Client: This site on a nucleoside 2-deoxyribosyltransferase from Halobacteria mixes a hydrophobic patch with acidic side chains and loop backbone. How can a minibinder cover the patch while satisfying those polar groups?

The target is: MVHKLDMRIYFAAPLFCEAETTYNERVCGMLEERGHSVFLPQRDGYENLDDLLDDPDIDSVDEAKNEIFQLDRREILNADLLTAILDGQVPDEGVAVEIGIAHENDIPAIGLKTDQRNDPLNAMVFSPLEELTGSPAELVEAVQHYD

The starting binder is: MKKFDFEKYSLESPEEIEEALEELAEVAADDEEVVAEFFNRVKEIYGYKKAYLLQMRALRELIREAKSPEEKARYKIALKKISSYGKKLIRAER

Predicted starting complex, target first:
């Protein structure tokens, strides 16, 4: 008997403007429609640095930044897969670091790049990817091959 | 040299894969052919991408639950050998 795997996915993406966060929500929704559990940092992580700075147990900006990093690192390490949005004139530096964390920990990373700029991708971003896809539908398909 | 008994486990559930990997880890450092055979048996049931994820998930759990540094080291070695073999197969499918 073959068991369907309910995959846990870390969604690595830039989240610094409405166009980015809206796109991330749509692609995340496509993955969740297939039954996967997606960690979407803008939704499921710390909402902003200021909320951490209001926490009486957080003593500094540096400590607050570390809390964000440790949560995201923990969620990558608990994931079965990482999906990475690579659109932009250059890849987002946070996404690049997250790809590196996944690669070093043997977690497959699948990229999505619809942006025609920044081609070819930097070797340090491209080579860790198991696959680079060109549309949200292709990303969902690539993820389904792991299910 | 210890031997791994492939007939002991059906490998048809995540729980049985984890139990089998606990035993496989006792020989994984010294026997790359056993590691490859194990992977291929899980692969025949689930396909190579899902087989990779199931084995990696199980080995991470074994590492987390390990009772001693020696046991943890054994599971980490097994994880690296399984991941190396599986990555080779997945990349060949590109």
């Amino acid at each position: 008997m073959v068991h369907k795997l309910d995959m846990r996915i870390y969604f690595a993406a830039p989240l610094f403007c409405e166009a980015e966060t809206t796109y991330n929500e749509r692609v995340c929704g496509m993955l969740e429609e297939r039954g996967h559990s997606v960690f979407l940092p803008q939704r499921d992580g710390y909402e902003n640095l200021d909320d951490l700075l209001d926490d009486p147990d957080i003593d500094s900006v540096d400590e607050a930044k570390n809390e964000i990093f440790q949560l995201d690192r923990r969620e990558i390490l608990n994931a079965d897969l990482l999906t990475a949005i690579l659109d932009g004139q250059v890849p987002d530096e946070g996404v690049a670091v997250e790809i590196g964390i996944a690669h070093e920990n043997d977690i497959p990373a699948i990229g999505l790049k619809t942006d025609q700029r920044n081609d070819p991708l930097n070797a340090m971003v491209f080579s860790p990817l198991e696959e680079l896809t060109g549309s949200p539908a292709e990303l969902v398909e690539a993820v389904q091959h792991y299910d | 040299m210890k031997k791994f008994d492939f007939e002991k486990y059906s490998l048809e559930s995540p729980e049985e894969i984890e139990e089998a990997l606990e035993e496989l880890a006792e020989v994984a450092a010294d026997d790359e052919e056993v590691v490859a055979e194990f992977f291929n048996r899980v692969k025949e049931i689930y396909g190579y991408k899902k087989a990779y994820l199931l084995q990696m998930r199980a080995l991470r759990e074994l590492i987390r639950e390990a009772k001693s540094p020696e046991e943890k080291a054994r599971y980490k070695i097994a994880l690296k050998k399984i991941s190396s073999y599986g990555k080779k197969l997945i990349r060949a499918e590109r």

Consultant: All structures and outcomes here are computed, so the verdicts reflect predictions rather than measured affinities. Initially, binder helix 3 sets L53 against target L5, M7, D80, L81 and Y146, while helix 4 offers positive charges to target D106 and E130. Each round modifies the best design so far, the incumbent.

Client: What comes of K to R at position 49 and R to F at position 60?

Consultant: Predicted affinity falls sharply. In helix 3, K49 pairs with target E131, and R60 hydrogen-bonds to the backbone of target N105 and D106. The variant has no reliable placement, perhaps because phenylalanine cannot supply those bonds.

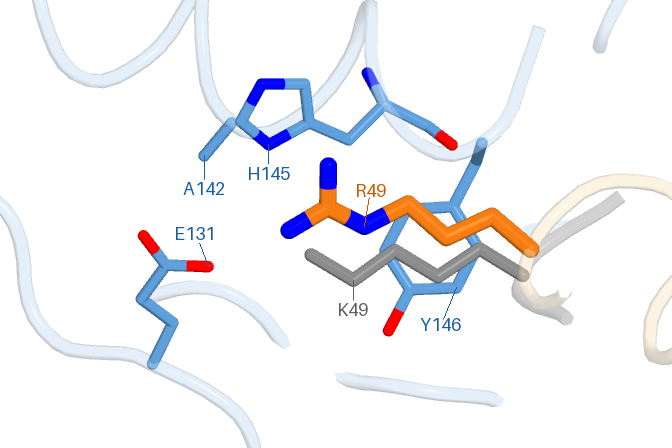
K to R at position 49, overlaid on the earlier pose, with the old side chain gray, the new orange, and target E131, H145 and Y146 blue. The close-ups each come from a single predicted structure, whose polar contacts are dashed; the text counts only contacts that most of the models share.

Client: And K to I at position 50 with R to H at position 57?

Consultant: The pair is far inferior by the score. Binder K50 bonds to target H3's backbone, and R57 forms a salt bridge with target D80. Shorter, mostly neutral histidine may lose that bridge, though the new pose is uncertain.

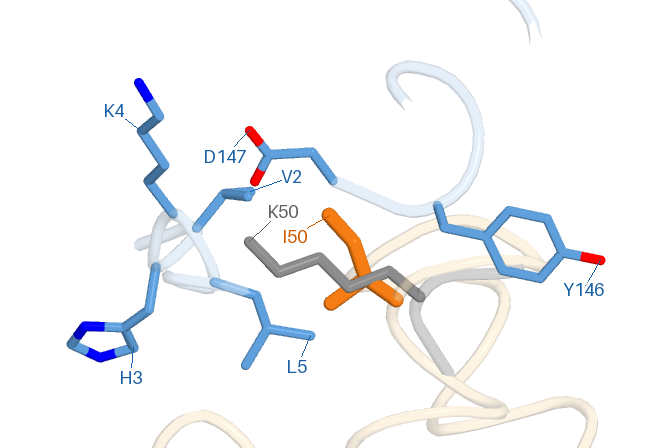
K to I at position 50, overlaid on the earlier pose near target H3, L5 and D147.

Client: What about E to K at position 18 and L to I at position 53?

Consultant: This is predicted to boost binding, and both changes carry forward. Position 18, in helix 1, has no lasting target contact either way. I53 keeps target L5, D80 and Y146 but loses M7 and L81, so the contacts do not explain the gain.

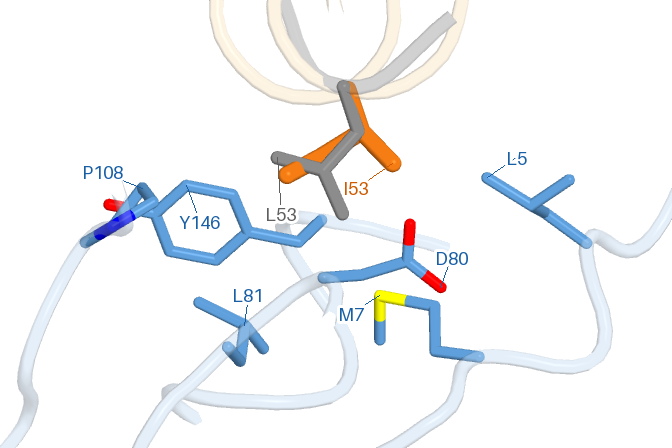
L to I at position 53, beside target L5, M7, D80, L81 and Y146.

Client: Take R to Y at position 57, K to G at position 80 and S to N at position 83.

Consultant: Predicted affinity falls steeply, with no dependable pose. The incumbent's R57 pairs with target D80, while its K80 and S83 engage target D106. Removing positive charge probably hurts, and glycine may loosen helix 4.

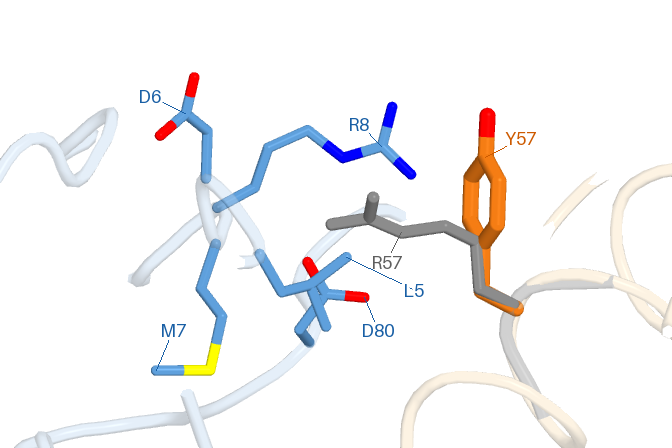
R to Y at position 57, overlaid on the earlier pose near target D6, R8 and D80.

Client: How do K to F at position 49, Y to L at position 52 and R to H at position 57 fare?

Consultant: They are predicted to diminish binding greatly. Binder K49 rests on target H145 and Y146, and binder Y52 bonds to target D106's backbone. Leucine lacks the hydroxyl for that, and R57 is again removed, but without a trustworthy pose the cause stays open.

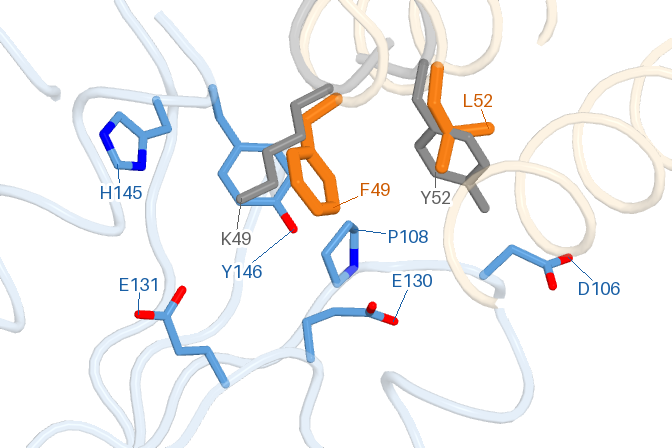
K to F at position 49 and Y to L at position 52, overlaid on the earlier pose near target D106, P108 and Y146.

Client: And I to E at position 90 with R to M at position 94?

Consultant: That design is far inferior by the score and cannot be placed reliably. Binder I90 only grazes target E130, and the terminal R94 has no stable partner, so contacts explain little. The added glutamate might repel target E130.

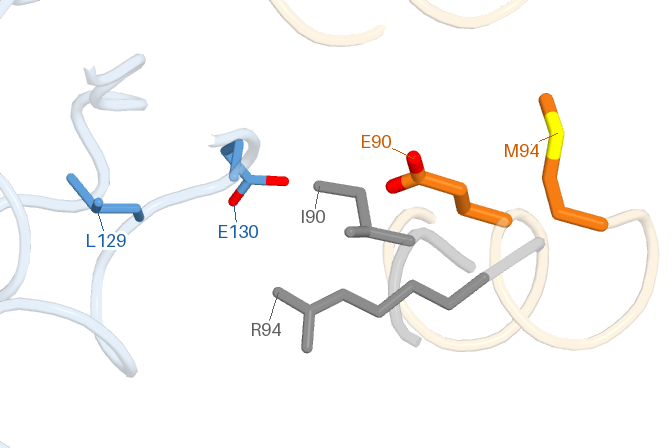
I to E at position 90 and R to M at position 94, near target L129 and E130.

Client: What follows from K to G at position 49 and K to P at position 50?

Consultant: Predicted affinity rises, giving a new incumbent. G49 merely brushes target H145 and Y146, while P50 keeps target L5 and D147 but drops the H3 bond. Binder I53 gains target M7, and binder Y52 and L79 add packing, although R60 and K87 each lose a polar link. Proline often suits a helix's first turn, so the pair may help helix 3 settle against the patch.

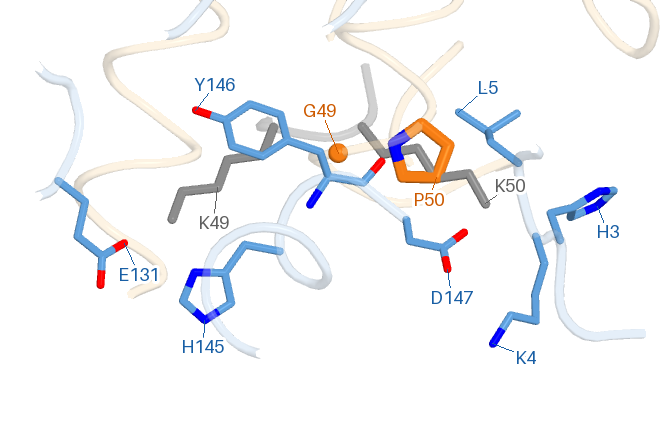
K to G at position 49 and K to P at position 50, near target L5, H145, Y146 and D147.

Client: Consider L to K at position 79, S to A at position 83 and K to R at position 87.

Consultant: These helix 4 changes are superior by the score and are kept. Where L79 simply touched target D106, K79 forms a salt bridge and also bonds to target N105's backbone. A83 retains serine's packing on target D106, and R87 bridges target D106 and E130, where lysine reached only E130. Better charge pairing is a plausible reason.

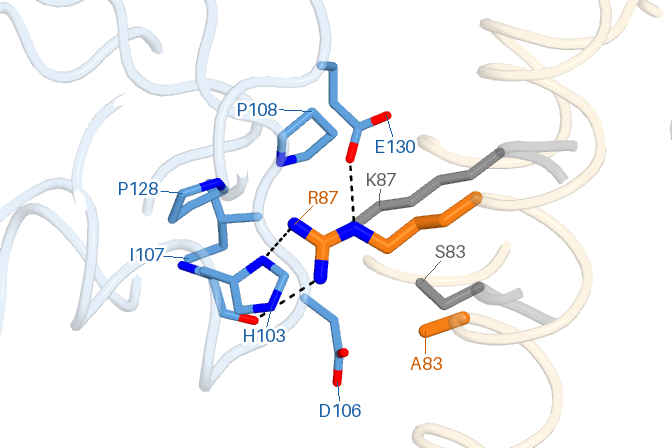
K to R at position 87 and S to A at position 83, near target D106 and E130.

Client: How about Q to S at position 55, E to K at position 70 and L to Q at position 89?

Consultant: They are predicted to boost binding and join the incumbent. None of these positions in helices 3 and 4 steadily touches the target, before or after. Binder R87 gains packing against target E130, but the cause is unclear.

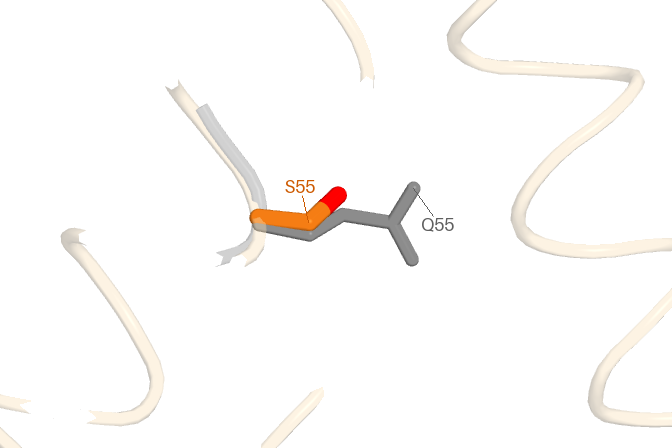
Q to S at position 55, with no target residue close enough to draw.

Client: And I to V at position 53, R to Q at position 87 and I to T at position 90?

Consultant: Predicted affinity falls a long way. V53 loses target M7, Q87 gives up the bridges to target D106 and E130, and T90 only skims target Y146, where isoleucine packed. Binder K79 also loses its polar links. Poorer packing and charge pairing probably both contribute.

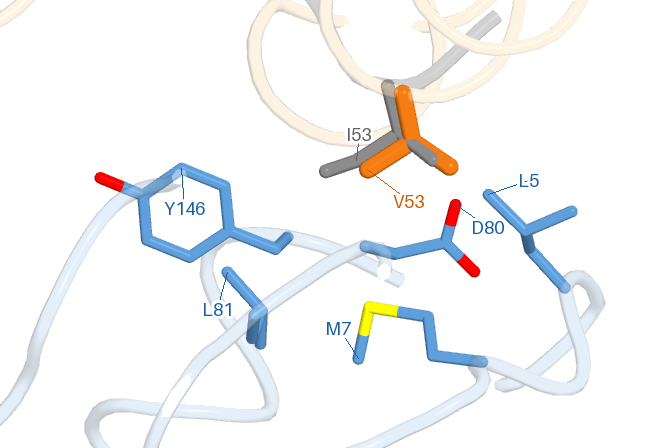
I to V at position 53, beside target L5, M7, D80 and Y146.

Client: What of I to M at position 53 with A to T at position 83?

Consultant: By the score it is far inferior, and its pose is unresolved. Binder I53 sits on the hydrophobic patch, and A83 lies against target D106. Flexible methionine may fit less well, or branched threonine may crowd the aspartate.

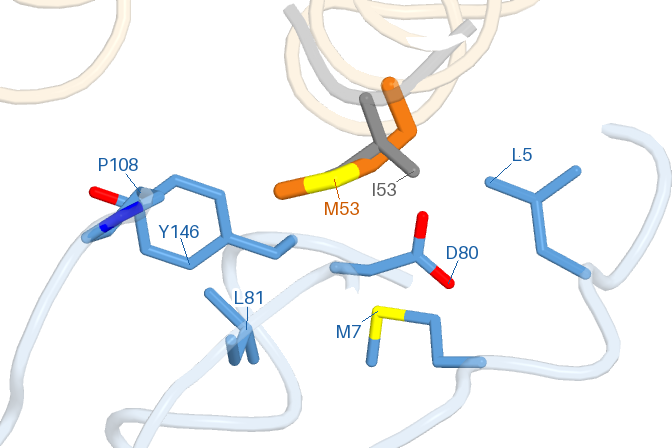
I to M at position 53, overlaid on the earlier pose near target L5, M7 and Y146.

Client: Suppose P to K at position 50, I to F at position 53 and R to Q at position 87.

Consultant: This round is predicted to diminish binding severely. Binder P50 and I53 both cover target L5 and Y146, and R87 pairs with target acids. No convincing pose emerges; phenylalanine may be too bulky, and glutamine lacks the charge.

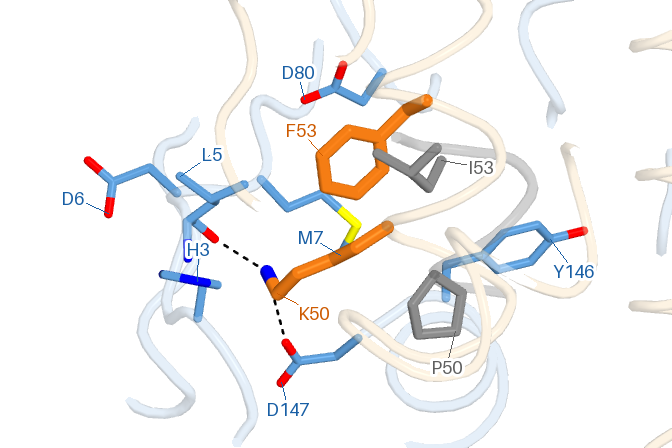
I to F at position 53 and P to K at position 50, near target L5, M7, Y146 and D147.

Client: What happens with I to D at position 45, P to L at position 50 and R to N at position 94?

Consultant: Predicted affinity falls heavily. In helix 2, D45 loses a faint touch on target V2. L50 loses target Y146, and N94 trades target E130 and E131 for H145. Binder I53 and L54 also lose target M7 and L5 respectively, suggesting that helix 3 sits less well.

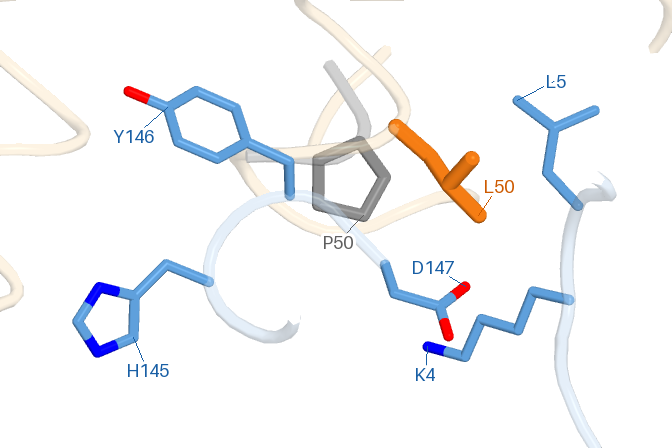
P to L at position 50, near target L5, Y146 and D147.

Client: And Y to P at position 48, M to N at position 56 and E to A at position 93?

Consultant: The result is superior by the score and becomes the incumbent. M56 hardly reached target D106, whereas N56 hydrogen-bonds to its backbone, and binder R60 gains a bond to target A79's backbone. These bonds may explain it, though positions 48 and 93, without steady contacts before or after, could act indirectly.

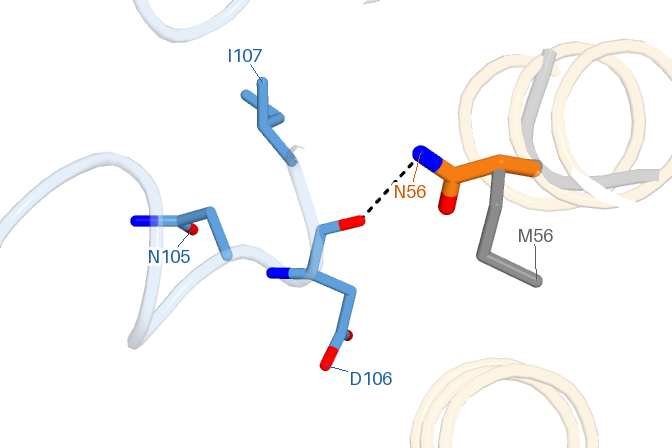
M to N at position 56, beside target N105, D106 and I107.

Client: How does G to I at position 49 with K to M at position 80 do?

Consultant: It is predicted to diminish binding greatly, leaving no credible pose. Binder G49 lightly touches target H145 and Y146, where isoleucine may crowd. Methionine cannot reproduce binder K80's salt bridge to target D106 or its bond to target E104's backbone.

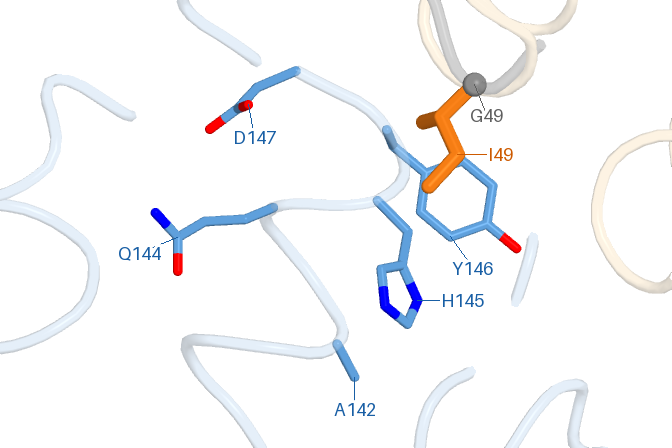
G to I at position 49, overlaid on the earlier pose near target H145 and Y146.

Client: Which design is best overall?

Consultant: The incumbent from the round introducing N56, which is far superior to the start by the score: MKKFDFEKYSLESPEEIKEALEELAEVAADDEEVVAEFFNRVKEIYGPGPAYILSNRALRELIREAKSPKEKARYKIAKKKIASYGRKQIRAAR

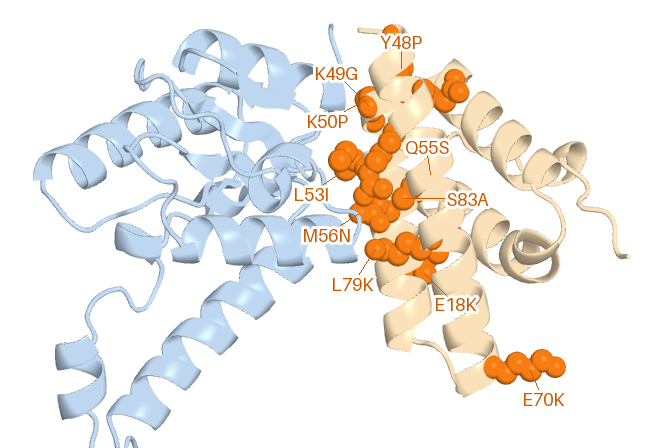
The final complex, with the target pale blue, the binder pale orange and side chains differing from the start as orange spheres.

Client: What does this target want from a binder?

Consultant: The predictions favor compact hydrophobic packing flanked by positive charges and hydrogen-bond donors. On binder helix 3, P50, I53 and L54 together cover target L5, M7 and Y146, with little bulk at position 49. Binder Y52 and N56 bond to target D106's backbone, while binder R57 and R60 pair with target D80. On helix 4, K79, K80 and R87 surround target D106 beside a small A83, and binder R87, R91 and the terminal R94 engage target E130 or E131.

Because changes always come in groups, individual preferences remain inferences. Still, the predictions disfavor designs that remove the charge at binder positions 57, 60, 80, 87 or 94, put V, M or F at 53, put R, F or I at 49, or replace P50.